Mutating a minibinder against an Enterococcus LSM domain-containing protein

Target, the LSM domain-containing protein: MDLRKYIGKLVKIIDNDQKEWIGKAVSVDLAINYDDVVYDSLDLKIAGRDGIVAFPEDEIKFIQILK

Starting binder, 89 residues: MTPLERFRELGDEAARQLKREGQRIVGVKVWEMPAPPGIIALRIFFIFHPDVYLERSIDASGGSMDRLKAAARQYPNVEISLQFIRADN

Here is the predicted structure of the unmutated complex.
Amino acid sequence: MDLRKYIGKLVKIIDNDQKEWIGKAVSVDLAINYDDVVYDSLDLKIAGRDGIVAFPEDEIKFIQILK
Amino acid sequence: MTPLERFRELGDEAARQLKREGQRIVGVKVWEMPAPPGIIALRIFFIFHPDVYLERSIDASGGSMDRLKAAARQYPNVEISLQFIRADN
């Protein structure tokens, strides 16, 4: 999956627990830049929350650009 | 002590505190990221066990987040980003 195409977009993600997350994709964490990390991750900024929720590729069961 | 070393110490302390509170957290890890000259950019990962309910684990981390943000304000040239992730299976 090419995660970079989502950067700058409002997206909906369904995770492994079937939870729906809506937020702005702000960056990608590349696995090659971190020790012991297998998957690249998409970082979401979710309104009303401090911090960034990171979704490894294997946790993204569904992703849809909303805007 | 460098800001990176300080925040790694604070991250380890946060992980220990969250474990004492019953949270299933693997650890709190800190990486230095590329930044403009004069800025130290730190990315801080709260890494939870793969089977946690992520939203609940994030909500339980509020006190540790607040302490890390307060510590960052004591350094005029440090920027932090807090990241929440489940560990790989």
């Amino acid at each position: 999956m090419d995660l970079r195409k989502y950067i700058g977009k409002l997206v909906k993600i369904i995770d492994n627990d079937q939870k729906e997350w809506i937020g702005k994709a702000v960056s990608v964490d590349l696995a090659i830049n971190y020790d012991d990390v297998v998957y690249d991750s998409l970082d979401l900024k979710i309104a009303g929350r401090d911090g960034i929720v990171a979704f490894p590729e294997d946790e993204i069961k569904f992703i849809q650009i909303l805007k | 002590m460098t800001p990176l070393e300080r925040f790694r110490e604070l991250g380890d302390e946060a992980a220990r505190q969250l474990k004492r509170e019953g949270q299933r957290i693997v650890g709190v890890k800190v990486w230095e990221m590329p930044a403009p000259p004069g800025i130290i950019a730190l990315r801080i990962f709260f890494i939870f066990h793969p089977d946690v309910y992520l939203e609940r684990s994030i909500d339980a981390s509020g006190g540790s987040m607040d302490r890390l943000k307060a510590a960052a304000r004591q350094y005029p040239n440090v920027e932090i980003s807090l990241q929440f992730i489940r560990a790989d299976n």

The binder's third strand pairs with target I52 and A54, while its second helix lies against target W21, R49 and V53. Acidic target residues flank this site. All structures and outcomes here are computed, so experiments might show something different. Each round mutates the parent sequence, meaning the best design so far, and only improvements carry forward.

1. Q: What is the expected effect of W31L on binding?

A: It is expected to diminish binding. W31, on the binder's first strand, rests against target Y34, and the smaller leucine probably cannot replace that aromatic contact.

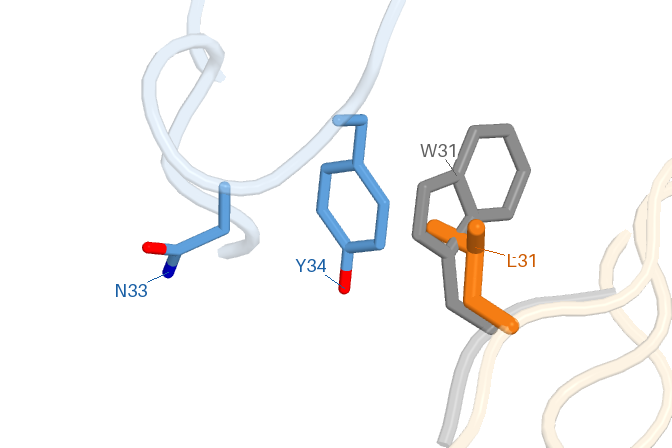
W31L beside target N33 and Y34, with the old side chain gray, the new one orange and target residues blue. Throughout, dashed lines are the polar contacts of just the one model drawn; the text counts only contacts that most of the models share.

2. Q: Is R86M favourable or unfavourable for binding?

A: Strongly unfavourable, by prediction. R86, on the binder's third strand, forms salt bridges with target D15, D17 and E59. Methionine is long but lacks the charge that suits this acidic cluster.

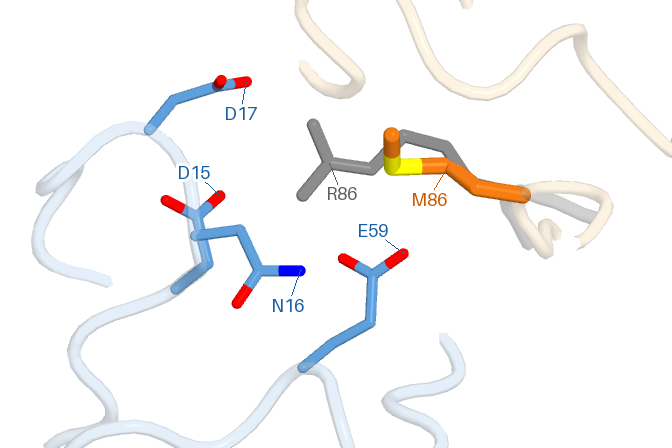
R86M laid onto the parent's pose, near target D15, D17 and E59.

3. Q: Before D59Y goes on the order sheet, does it hurt binding?

A: Yes, predicted binding suffers greatly. D59, on the binder's second helix, pairs with target R49 in a salt bridge that neutral tyrosine cannot form.

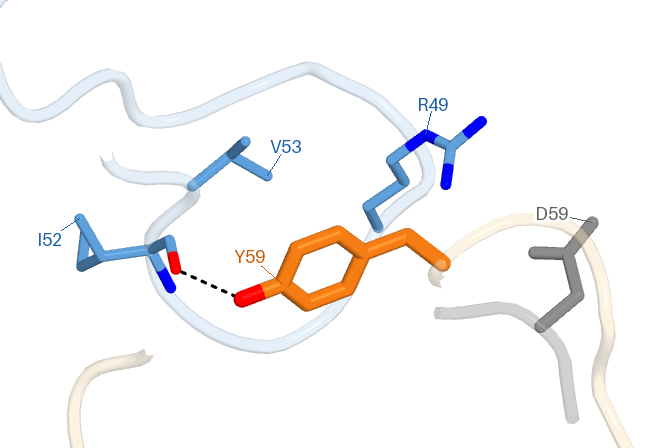
D59Y with target R49, I52 and V53.

4. Q: Does F84H weaken binding?

A: Yes, in the model it does. Binder F84 makes third-strand backbone hydrogen bonds with target I52 and A54 and lies against G51. The smaller, more polar histidine may cover this spot less well.

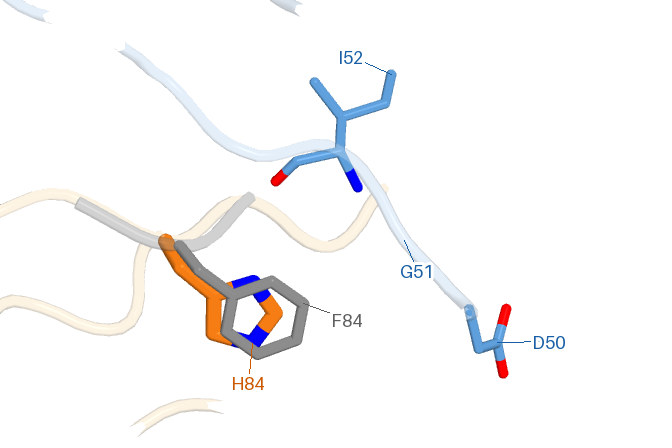
F84H with target D50, G51 and I52.

5. Q: In short, how should I58V affect binding?

A: It is expected to reduce binding. I58, on the binder's second helix, meets target V53, and trimming one carbon probably loosens that hydrophobic fit.

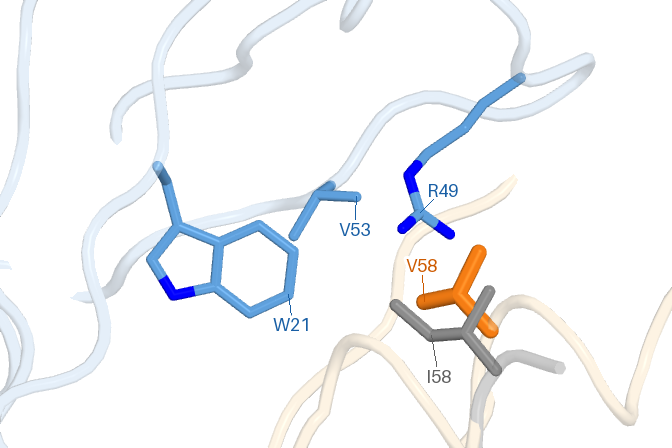
I58V with target W21, R49 and V53.

6. Q: Does R86F count for or against binding?

A: Heavily against, in the prediction. A nonpolar ring cannot replace arginine's salt bridges to target D15, D17 and E59.

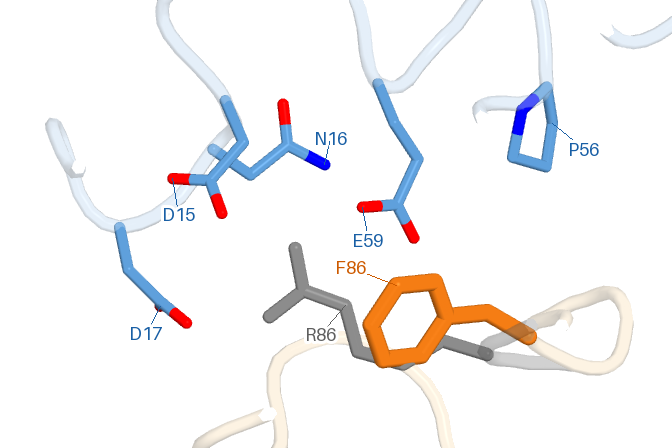
R86F overlaid on the parent's pose, near target D15, D17, P56 and E59.

7. Q: Would choosing R86N hurt binding?

A: Yes, computed binding falls sharply. Asparagine is polar, but short and neutral. Together with methionine and phenylalanine, it suggests that the target's acidic cluster needs a positive charge.

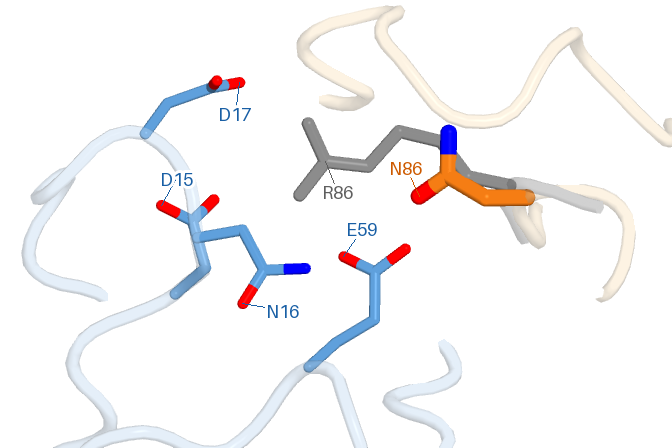
R86N placed on the parent's pose, near target D15, D17 and E59.

8. Q: Does R43H/Y53D/E55W weaken binding?

A: Yes, it is predicted to. In the parent sequence, second-strand R43 pairs with target D29, loop residue Y53 touches target D17 and K19, and helical E55 bridges target K19 and R49 while contacting W21. Lost salt bridges are a plausible cause, but the variant cannot be placed reliably, and no single mutation can be blamed.

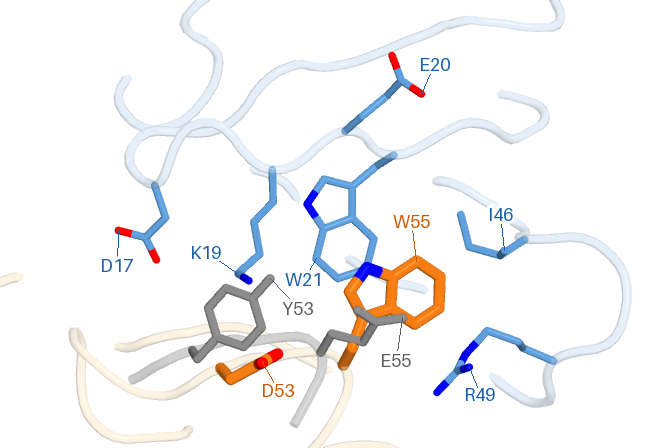
Y53D/E55W with target D17, K19, W21 and R49.

9. Q: What effect is expected from L54I?

A: Binding is expected to diminish greatly. L54, on the binder's second helix, sits against target W21. Isoleucine is the same size but branches nearer the backbone, which may spoil the fit or strain the helix.

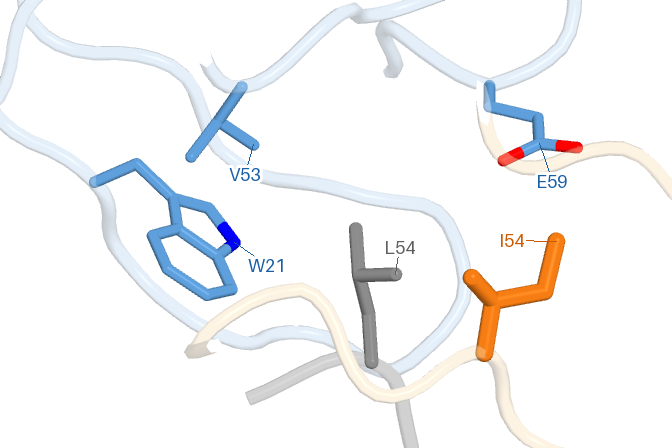
L54I with target W21, V53 and E59.

10. Q: Is F84Y favourable or unfavourable?

A: Neither; it looks neutral in the model, so the binder keeps F84. Tyrosine preserves the strand pairing, adds contacts with target I52 and V53, and hydrogen-bonds to the backbone of D50. Meanwhile, binder E55 and M65 lose their packing against target R49 and D50 respectively, perhaps cancelling the gain.

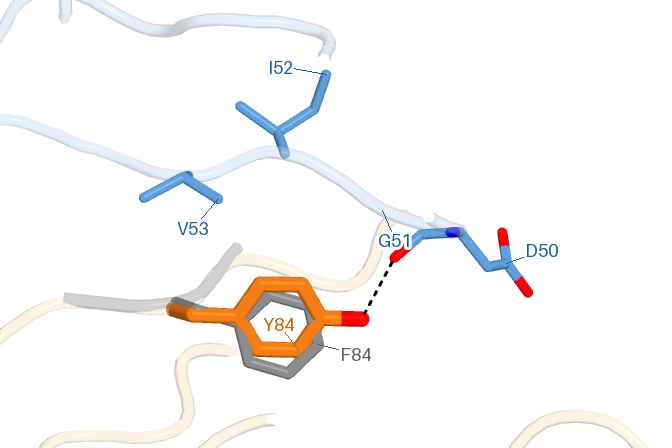
F84Y with target D50, G51, I52 and V53.

11. Q: Before D88S is ordered, does it hurt binding?

A: No, it is predicted to help, and it joins the parent sequence. D88, in the binder's tail, touches target V38 and hydrogen-bonds to its backbone, but sits near the negative target D58. Serine still touches V38, and relief of the repulsion probably outweighs losing that hydrogen bond and the packing of binder R86 against target E59.

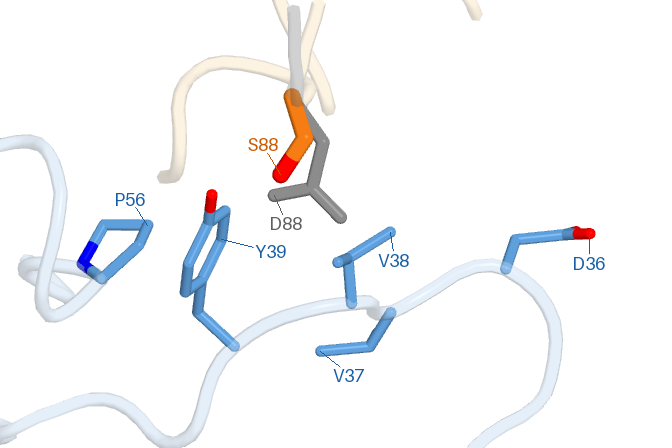
D88S with target D36, V37, V38 and Y39.

12. Q: Does I58D weaken binding?

A: Yes, severely, according to the model. It puts a charge where the binder's helix meets the nonpolar target V53. Like I58V, this suggests that the position needs isoleucine's hydrophobic bulk.

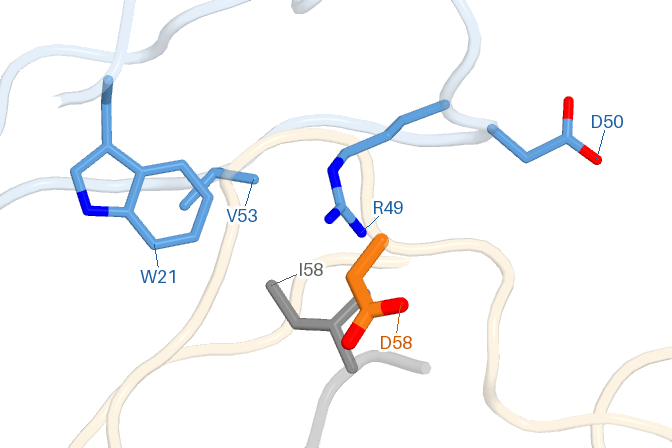
I58D laid onto the parent's pose, near target W21, R49, D50 and V53.

13. Q: What is Q83R/I85E/R86M expected to do to binding?

A: A large loss is expected. On the parent's third strand, Q83 hydrogen-bonds to target D43 and touches I52, I85 covers target A54 and P56, and R86 engages the acidic cluster. R86M was very costly alone and could account for the result, leaving the other mutations' effects unknown.

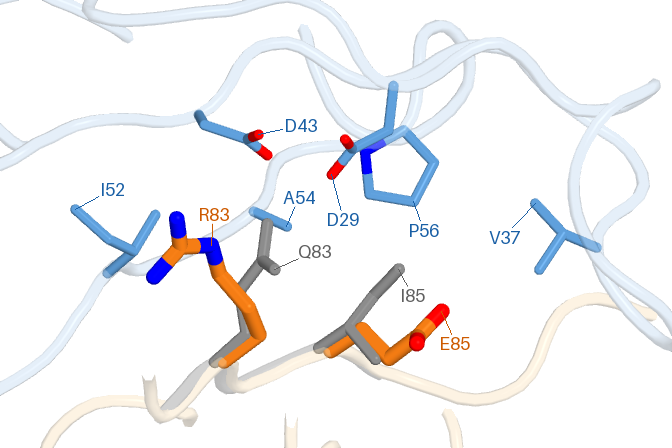
Q83R/I85E overlaid on the parent's pose, near target D43, I52, A54 and P56.

14. Q: Is L82Q favourable or unfavourable for binding?

A: It is modelled as very unfavourable. L82, on the binder's third strand, makes a backbone hydrogen bond with target I52. Glutamine could do the same, so that contact does not explain the loss. A polar side chain may unsettle the strand.

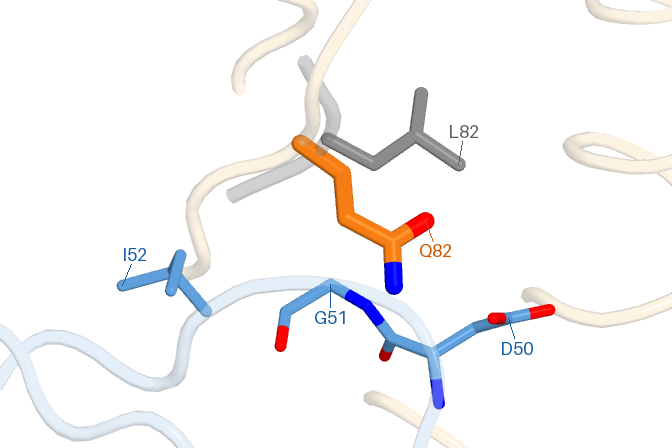
L82Q placed on the parent's pose, near target D50, G51 and I52.

15. Q: Would choosing L82F hurt binding?

A: No, predicted binding improves greatly, and F82 is carried forward. Its backbone bond to target I52 is unchanged. Elsewhere, binder I47, Q83 and I85 gain contacts with target D36, A54 and V37 respectively, while binder R43 loses its links to target D29 and Y34. The larger hydrophobic side chain may act indirectly, adjusting how the binder's sheet sits.

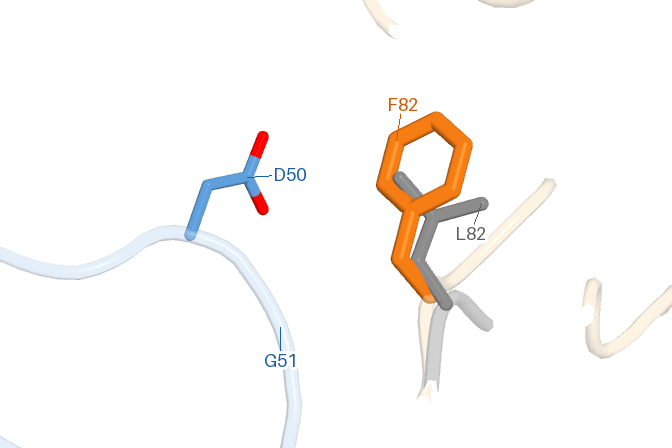
L82F with target D50 and G51.

16. Q: Does G27R/F45V/Y53D weaken binding?

A: No, it strengthens computed binding, and all three enter the parent sequence. On the binder's first strand, R27 forms a salt bridge with target D36, where glycine had no lasting contact. Second-strand V45 only grazes target Y34, which F45 lay against. Binder D53 trades tyrosine's contact with target D17 for a salt bridge to K19.

Binder K29 also switches from target D36 to D35, binder W31 reaches target N33, and binder Q83 hydrogen-bonds to target Y34, while binder F84 leaves target G51. Better charge pairing may explain the gain, but no mutation is tested alone, and Y53D was also part of the unfavourable round 8.

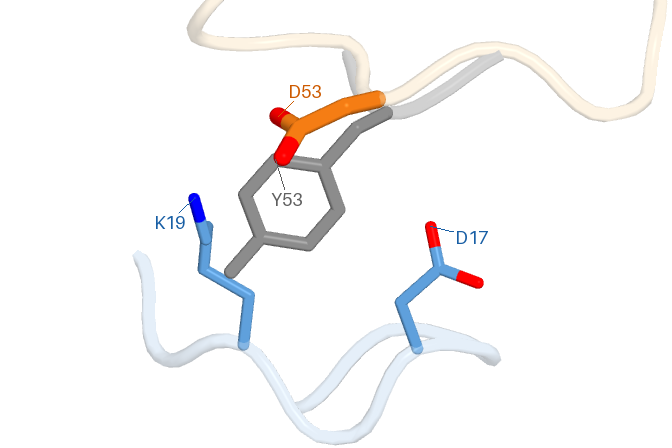
Y53D with target D17 and K19.

17. Q: What is the expected effect of F82Y/F84N/I85H?

A: It is expected to diminish binding greatly. Binder F82 and F84 pair with the target's strand, and binder I85 nestles among target Y34, V37, A54 and P56. All three replacements are more polar and may disrupt packing along the strand, though their effects cannot be separated.

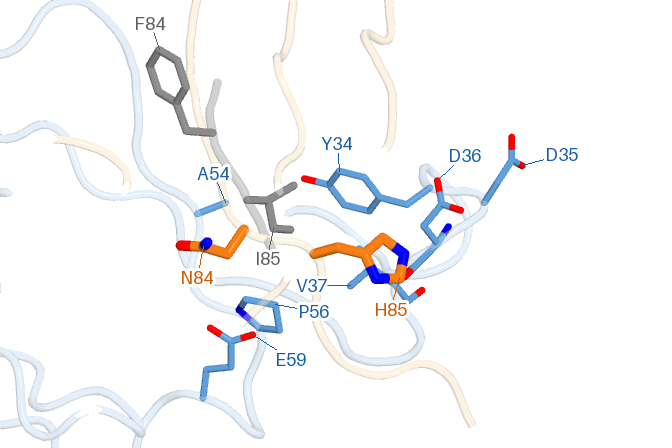
F84N/I85H laid onto the parent's pose, near target Y34, V37, A54 and P56.

The best design comes from round 16, carries G27R/F45V/Y53D/L82F/D88S, and is predicted to bind far better than the start, with a confidently modelled interface: MTPLERFRELGDEAARQLKREGQRIVRVKVWEMPAPPGIIALRIVFIFHPDVDLERSIDASGGSMDRLKAAARQYPNVEISFQFIRASN

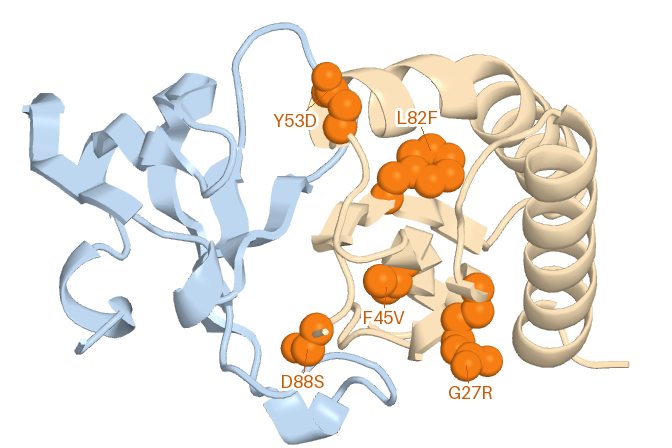
The whole final complex, with the target pale blue, the binder pale orange and side chains that differ from the start as orange spheres.

The predictions favour a binder strand paired with target I52 and A54. It carries phenylalanine at 82, phenylalanine or tyrosine at 84 and arginine at 86, facing target D15, D17 and E59. In the best design, binder Q83 adds hydrogen bonds and I85 adds nonpolar packing. On the binder's helix, the predictions favour hydrophobic L54 and I58 against target W21 and V53, and acidic D59 opposite target R49.

Around the edges, they favour binder W31 against target Y34 and an uncharged serine at binder position 88. Binder R27, V45 and D53 are supported only as a set. The changes they disfavour are removing the charge at binder position 59 or 86, shrinking 31 or 58, altering the branching at 54, and putting strongly polar side chains at 58 or 82.